The target is an Immunity protein 30 domain-containing protein from an unclassified Streptomyces.

Target sequence: MDAITAECVVAEFMRQVPGARDVLDDIRERDPGLGDDWERGNAPDLLEFFLSAFSGPVLLPLLQDESATPDDLEPCFRYLEGLCLNEETYFRSSVEFGILEQFLESREMVLRAYARSLPKTRERVTGMLSQYPDTYAGIRGDLDSVDGV

Starting minibinder: MLSEEKKELLEQLKKALMEFARELRELRKENDLDDETIDYIFKQFRELYRDFVESLWALEEEEEE

Co-folded model of the target and the binder:
Amino acid sequence: MDAITAECVVAEFMRQVPGARDVLDDIRERDPGLGDDWERGNAPDLLEFFLSAFSGPVLLPLLQDESATPDDLEPCFRYLEGLCLNEETYFRSSVEFGILEQFLESREMVLRAYARSLPKTRERVTGMLSQYPDTYAGIRGDLDSVDGV
Amino acid sequence: MLSEEKKELLEQLKKALMEFARELRELRKENDLDDETIDYIFKQFRELYRDFVESLWALEEEEEE
């Protein structure tokens, strides 16, 4: 799996994530200038894009949907893995705050996200949690259970 | 069940994050920020964000007792 570049973020979102077109159409209706920039293939303002187009309207609602299956979540976590492979400073920090930190809304959400995460994403989630020592200590046993250890 | 306190804190956190995203967009429009500066900006925001997250999880623990 190859790392997603800033120039490909929107194209890969449309290719990999079900419902991506509908989300971008909604954004264009509310903020035509922003939507136009993103759809022209320009590299987006990553933090704003991830919050407004991916984690907010797609990923977090799916993680909160008790009826969503692992297969429903798989395309999102495949896209996220490609994002997590990009190590550039701005890109990495935008993924961290725009997507991974959003899982901390609840203990249940971060555990469900971790269970669906591919290897690089799991590594990034654990690294994020280490920034919150008390939080991490409280959930570590559950994370170990997901890992099968 | 989420308390009203936890829901309010979560709403404040999401609002703060969105405001940060828009400010970062404007800063990057006007400036060619290097990696060190970008890292510093996100570090500063993380310290605020950390206080919110730790408070959210502390409230969750109290409700489950």
């Amino acid at each position: 799996m190859d790392a997603i570049t800033a120039e490909c973020v929107v194209a890969e979102f449309m290719r990999q994530v079900p419902g991506a077109r509908d989300v971008l159409d909604d954004i264009r209706e509310r903020d035509p200038g922003l939507g136009d920039d993103w759809e022209r293939g320009n590299a987006p303002d990553l933090l704003e894009f991830f919050l407004s187009a991916f984690s907010g309207p797609v990923l977090l609602p799916l993680l909160q949907d008790e009826s969503a299956t692992p297969d429903d979540l798989e395309p999102c976590f495949r896209y996220l893995e490609g994002l997590c492979l990009n190590e550039e400073t701005y890109f990495r920090s935008s993924v961290e705050f725009g997507i991974l930190e959003q899982f901390l809304e609840s203990r249940e959400m971060v555990l469900r996200a971790y269970a669906r995460s591919l290897p690089k994403t799991r590594e990034r989630v654990t690294g994020m949690l280490s920034q919150y020592p008390d939080t991490y200590a409280g959930i570590r046993g559950d994370l170990d259970s997901v890992d099968g250890v | 069940m989420l308390s009203e306190e936890k829901k309010e804190l979560l709403e404040q956190l999401k609002k703060a994050l969105m405001e940060f995203a828009r400010e970062l967009r404007e800063l990057r429009k006007e400036n060619d920020l290097d990696d060190e500066t970008i890292d510093y900006i996100f570090k500063q925001f993380r310290e605020l964000y950390r206080d919110f997250v730790e408070s959210l999880w502390a409230l969750e623990e109290e409700e489950e007792e």

All structures and outcomes here come from computation, not from experiment.

## D35N

D35, on the binder's second helix, rests against the target's T89. With asparagine in its place, the predicted interaction is essentially unaffected. N35 sits against the same threonine, so the negative charge seems dispensable. The starting design stays.

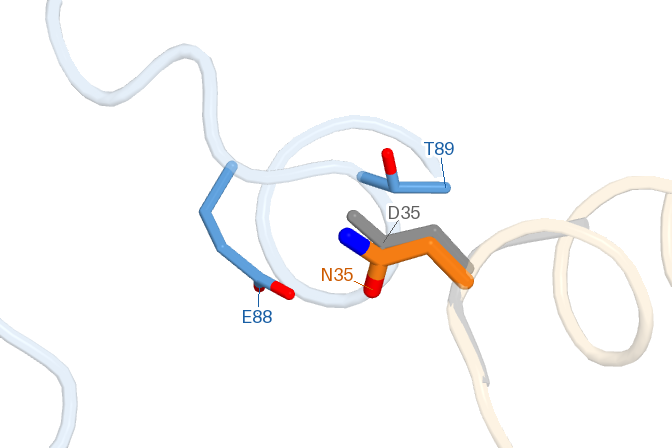
D35N near target E88 and T89, with the old side chain gray, the new one orange and target residues blue. These views use one predicted model apiece and draw its polar contacts as dashes; the text follows the consensus of the predictions, so the two can differ.

## L17Y, F42E, F45Y and E60P

L17, on the first helix, touches target L51. On the second, F42 lies against target L47, S93 and F97, F45 also meets F97, and E60 only grazes target S106 and R107. This variant is predicted to be far less able to bind, and it is dropped.

No reliable binding arrangement emerges, so there are no new contacts to read. A carboxylate among hydrophobic groups at 42 and a helix-breaking proline at 60 are both plausible liabilities, but the changes cannot be separated.

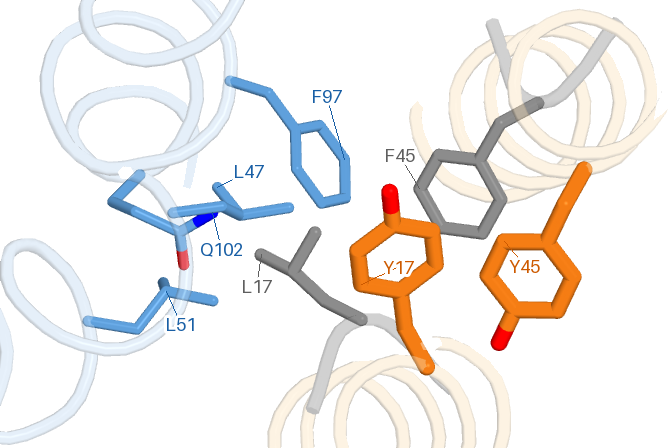
L17Y and F45Y with target L47, L51, F97 and Q102.

## F42I, F45K, R46K and A58K

Binder F42, F45 and R46 all touch target F97. R46 also meets target Q131 and forms salt bridges with E96 and E101, while A58 has no lasting contact. Predicted binding moves upward, and this becomes the best design so far.

I42 fits against target L47, Y90 and F97. K45 still lies on F97, K46 keeps the salt bridges, and K58 stays clear of the target. Elsewhere, binder D35 shifts from T89 to Y90 and R25 picks up target L34. A smaller hydrophobe may let the helices settle better, and added positive charge may suit this acidic target, but no single change can take the credit.

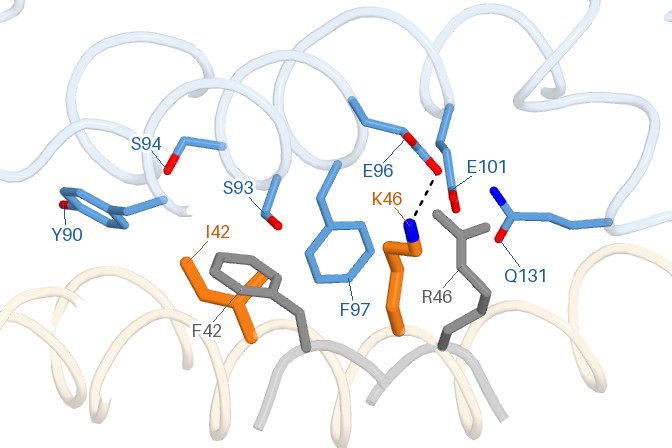
R46K and F42I with target Y90, S93, E96, F97 and E101.

## K46R

Binder K46 lies across target F97 and pairs with E96 and E101. When arginine is restored, the modelled complex is about as tight as before. R46 makes the same salt bridges, so either long cation appears to serve, and R46K probably did not drive the previous gain. Lysine stays.

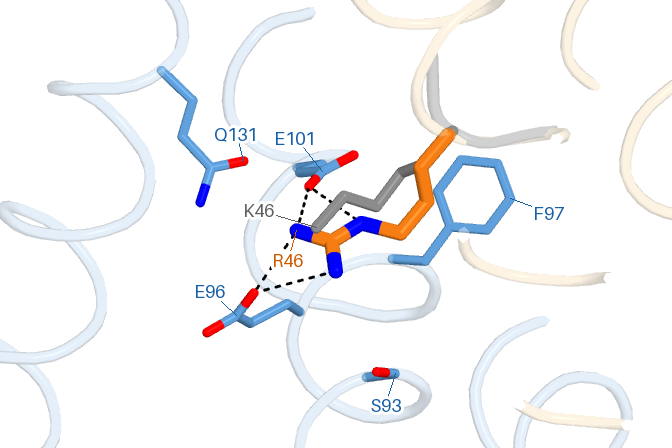
K46R with target E96, F97, E101 and Q131.

## E61F

E61, near the binder's C-terminus, has no persistent partner on the target. With phenylalanine there, the computed interaction hardly changes. The ring reaches target G138, but touching a glycine at the rim probably buries too little to matter. The change is not kept.

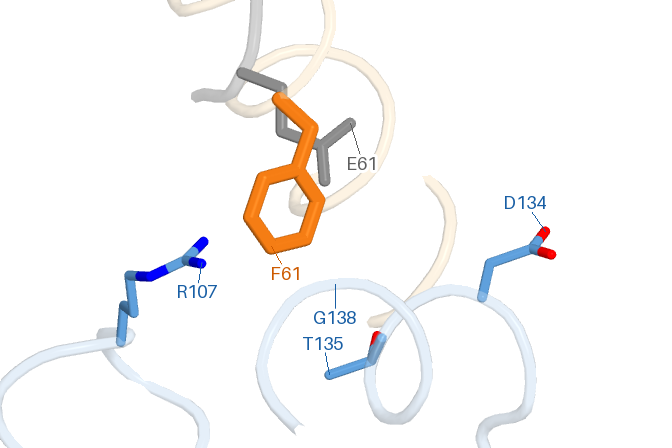
E61F with target R107, D134, T135 and G138.

## L10A, R25W, R28L and R50N

On the first helix, L10 touches target E105, and R25 lies along target L34 and D45 while pairing with E48. R28 makes a salt bridge to target D45 and a hydrogen bond to Y90. R50, on the second helix, rests on target Y132. The variant is expected to bind far less well and is discarded.

The model gives it no dependable placement. Removing three arginines, including those paired with D45 and E48, is a likely cause, though their individual shares and that of L10A are unresolved.

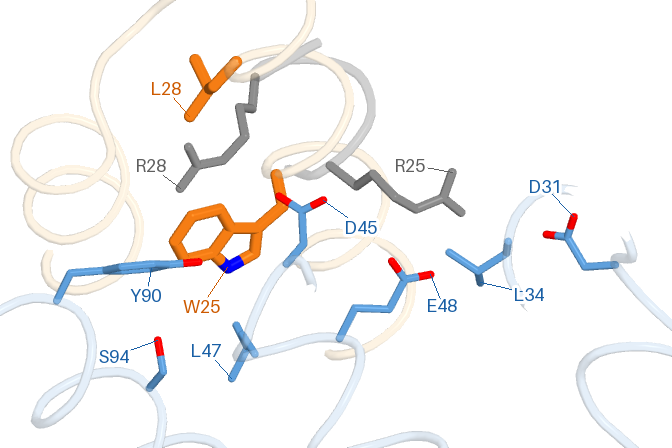
R25W and R28L, laid onto the earlier design's pose, with target L34, D45, E48 and Y90.

## K43N

K43, on the second helix, just brushes target T89 and S93. Predicted binding moves neither up nor down to any real extent. N43 gains a hydrogen bond to S93, while binder I42 loses touch with target L47. An exposed hydrogen bond may simply replace one made to water. K43 stays.

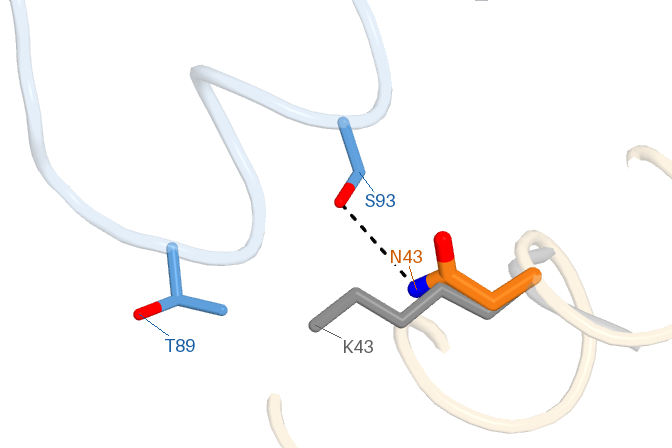
K43N with target T89 and S93.

## K45R

Binder K45 leans on target F97. When arginine is introduced, the predicted complex is much the same. R45 leans on that ring too, and since both residues offer a long stem and a cationic tip, they look interchangeable. Lysine is retained.

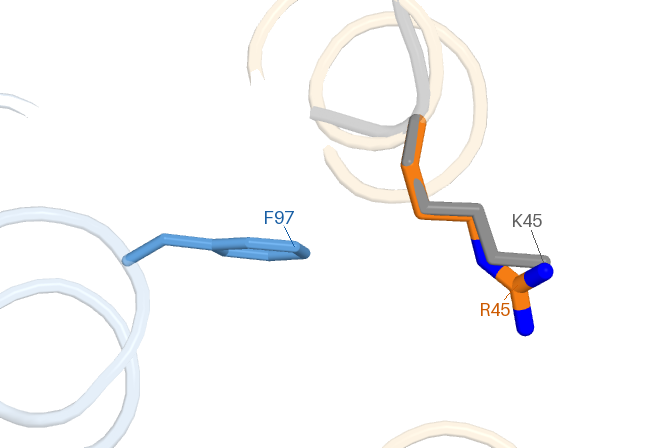
K45R with target F97.

## A21F

A21, on the first helix, sits against target L47 and E48. With phenylalanine there, the predicted interaction suffers badly.

F21 touches target L47, Y90, S93, S94 and F97, but the whole binder shifts. Binder K14 loses its salt bridge to target E105, and L17 leaves target L51. Alanine probably lets this helix lie close to the surface, whereas a ring fits only by displacing it. A21 stays.

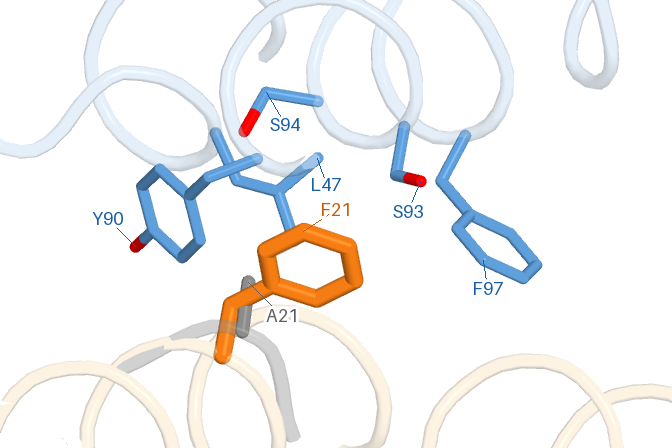
A21F, with the old binder laid onto the variant's pose, beside target L47, Y90, S93, S94 and F97.

## R25Y

Binder R25 runs past target L34 and D45 to its salt bridge with E48. The tyrosine variant is predicted to be much less able to bind, and it is set aside.

Y25 touches D45 and hydrogen-bonds to target D37, but gives up the salt bridge. Binder R22 pairs with E48 instead, while L17 comes off target L51. The inference is that this acidic patch favors a long cation at 25 specifically, which could also explain part of the loss in the variant containing R25W.

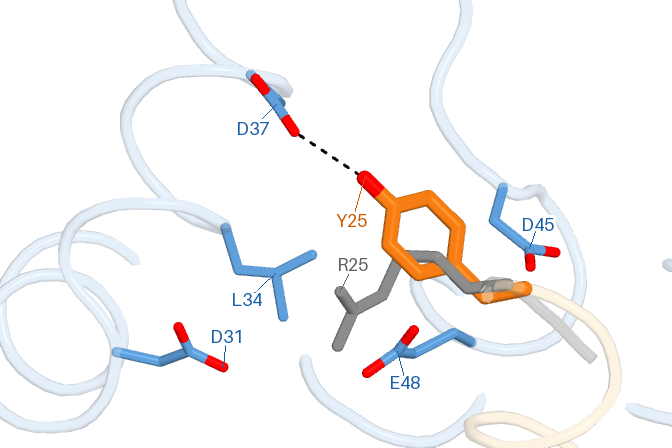
R25Y with target L34, D37, D45 and E48.

## L17Y

In the best design so far, L17 nestles against target L51 and F97. With tyrosine introduced alone this time, predicted binding clearly falls.

Y17 keeps those neighbors and reaches target Q102, but binder R25 parts from target L34 and I42 from L47. The larger, more polar side chain may wedge the surfaces apart, although the contacts only hint at this. Leucine stays.

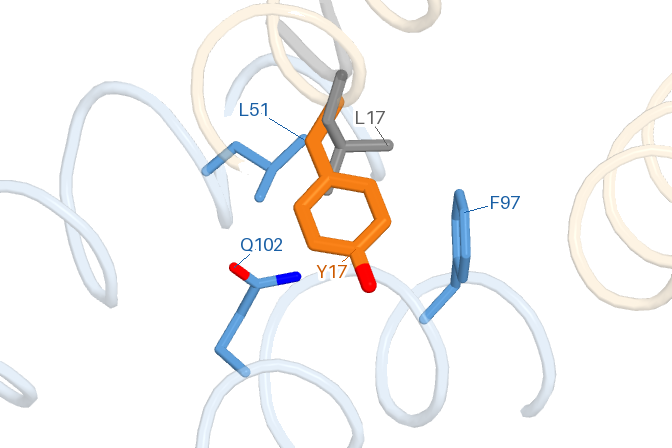
L17Y with target L51, F97 and Q102.

## K14A, L17M, R25S and K46Y

Binder K14, R25 and K46 form salt bridges with target E105, E48 and the E96/E101 pair, respectively, and L17 touches target L51 and F97. When all four are replaced, the modelled complex is far weaker, so none is carried forward.

A14 has no stable contact, and M17 only skims leucine's former partners. S25 hydrogen-bonds to target D45, and Y46 lies on F97 and E101 without a charge to offer. Binder K45 and Y49 also leave F97. K58 finds target D134, but this evidently cannot offset the combined loss of charge pairing and hydrophobic fit.

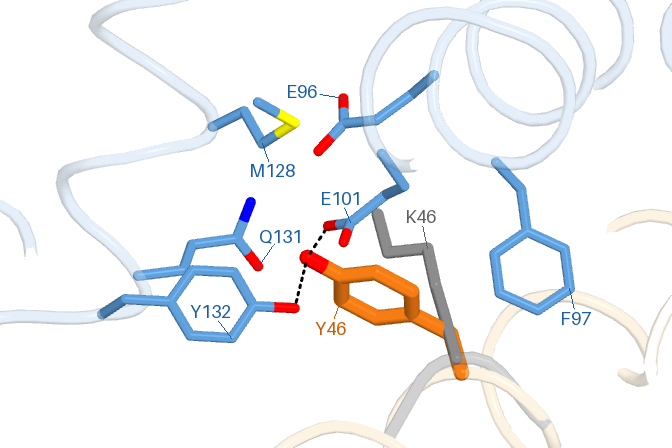
K46Y with target E96, F97, E101 and Q131.

## K14F

K14, on the first helix, makes its salt bridge with target E105. With phenylalanine in its place, the predicted interaction benefits, giving a new best design so far.

F14 settles among target L51, S55, G56, L60 and Q102, and binder K7 now touches E105. The leucines offer a hydrophobic surface, and the small serine and glycine plausibly leave room for a ring. Covering this patch seems worth more than an exposed ion pair.

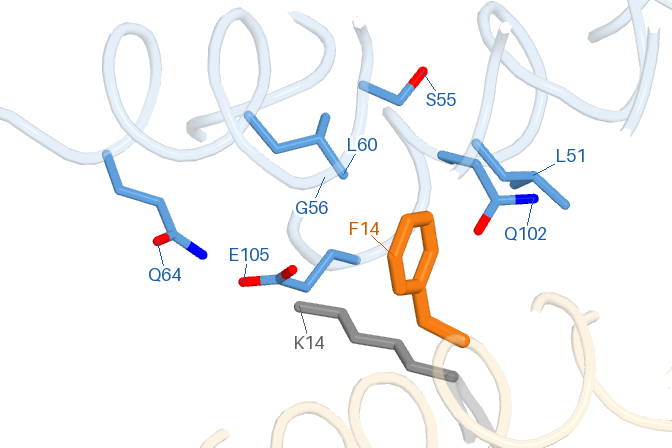
K14F with target L51, S55, G56, L60, Q102 and E105.

## E54D

E54, on the second helix, lies on target Y132 and hydrogen-bonds to T135 and the backbone of D134, despite sitting near D134's negative charge. The aspartate variant is predicted to be far less able to bind and is not kept.

No convincing complex is modelled, so the reason is uncertain. A side chain shorter by one methylene may miss those hydrogen bonds and cover Y132 poorly, while still bringing a like charge near D134.

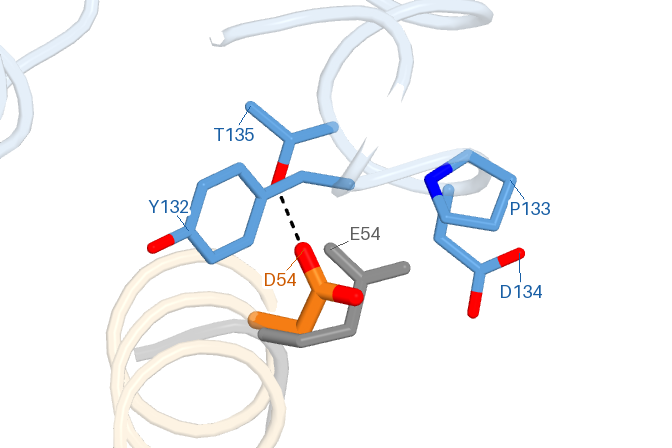
E54D with target Y132, P133, D134 and T135.

## L10F

L10, early in the first helix, touches target E105. With phenylalanine there, predicted binding rises, and this is now the best design so far.

F10 keeps E105 and extends to target L104, probably enlarging the hydrophobic contact next to F14. Binder E11 also no longer sits close to the like-charged E105, which may help.

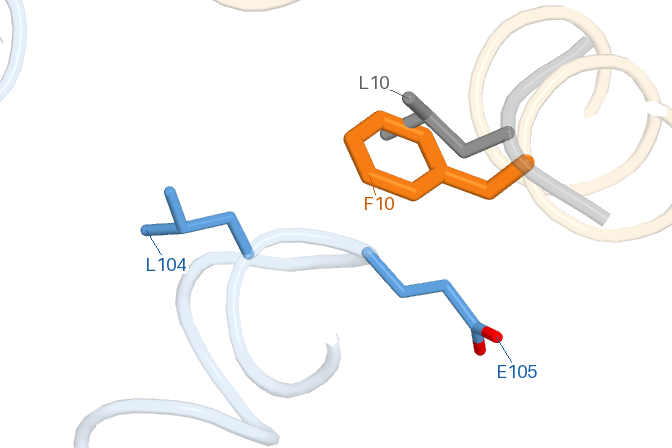
L10F with target L104 and E105.

## E54K

Binder E54 still rests on target Y132 and hydrogen-bonds to D134 and T135. When lysine is introduced, the computed complex is about equally tight, so glutamate stays.

K54 keeps Y132 and hydrogen-bonds to the backbone of target Q131, while binder R50 loses its own bond to Q131. Relief of repulsion from D134 may balance the lost bonds. Taken with E54D, this suggests that length matters more here than the sign of the charge.

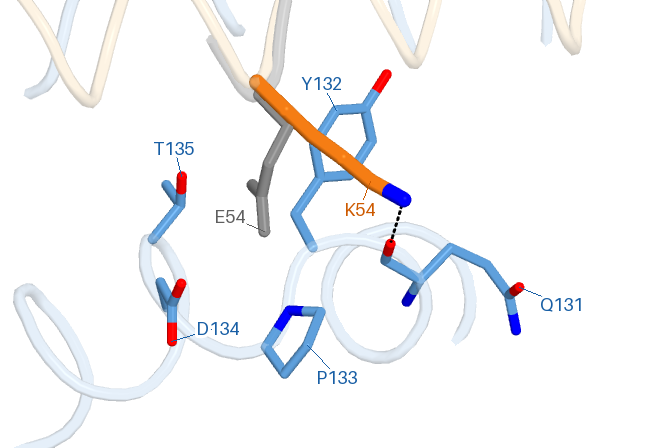
E54K with target Q131, Y132, D134 and T135.

## What the target favors

The best design overall carries L10F, K14F, F42I, F45K, R46K and A58K, and is predicted to bind far better than the starting design.

Final sequence: MLSEEKKELFEQLFKALMEFARELRELRKENDLDDETIDYIIKQKKELYRDFVESLWKLEEEEEE

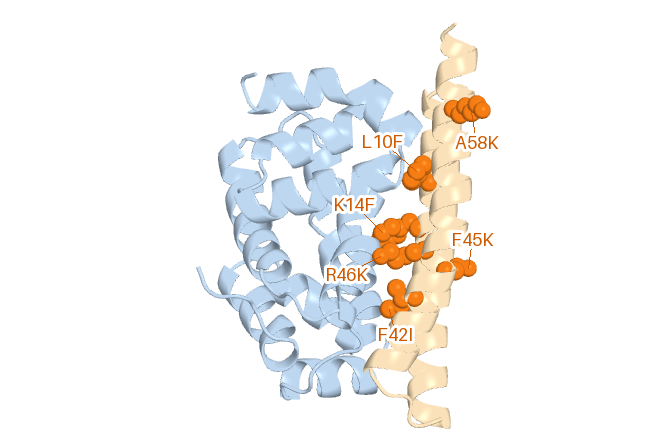
The final complex, with the target pale blue, the binder pale orange and side chains that differ from the start as orange spheres.

Along the binder's first helix, the predictions favor hydrophobic side chains sized to their sites: phenylalanine at 10 against target L104, phenylalanine at 14 by L51 and L60, leucine at 17 and a small alanine at 21. They also favor arginine at 25 for target E48. R28 pairs with target D45, though it was never changed alone.

On the second helix, the favored design places isoleucine at 42 against target L47 and Y90, and lysine or arginine at 45 and 46 over F97, with 46 reaching E96. Position 54 appears to need a long side chain over target Y132. Binder F20, I38, Y49, V53 and W57 extend the interface, but were never varied.

The predictions argue against tyrosine at 17, phenylalanine at 21, losing the cation at 25 and aspartate at 54. Added contacts at the rim, as at 43 and 61, bring little predicted gain, and those that displace the binder can cost a great deal.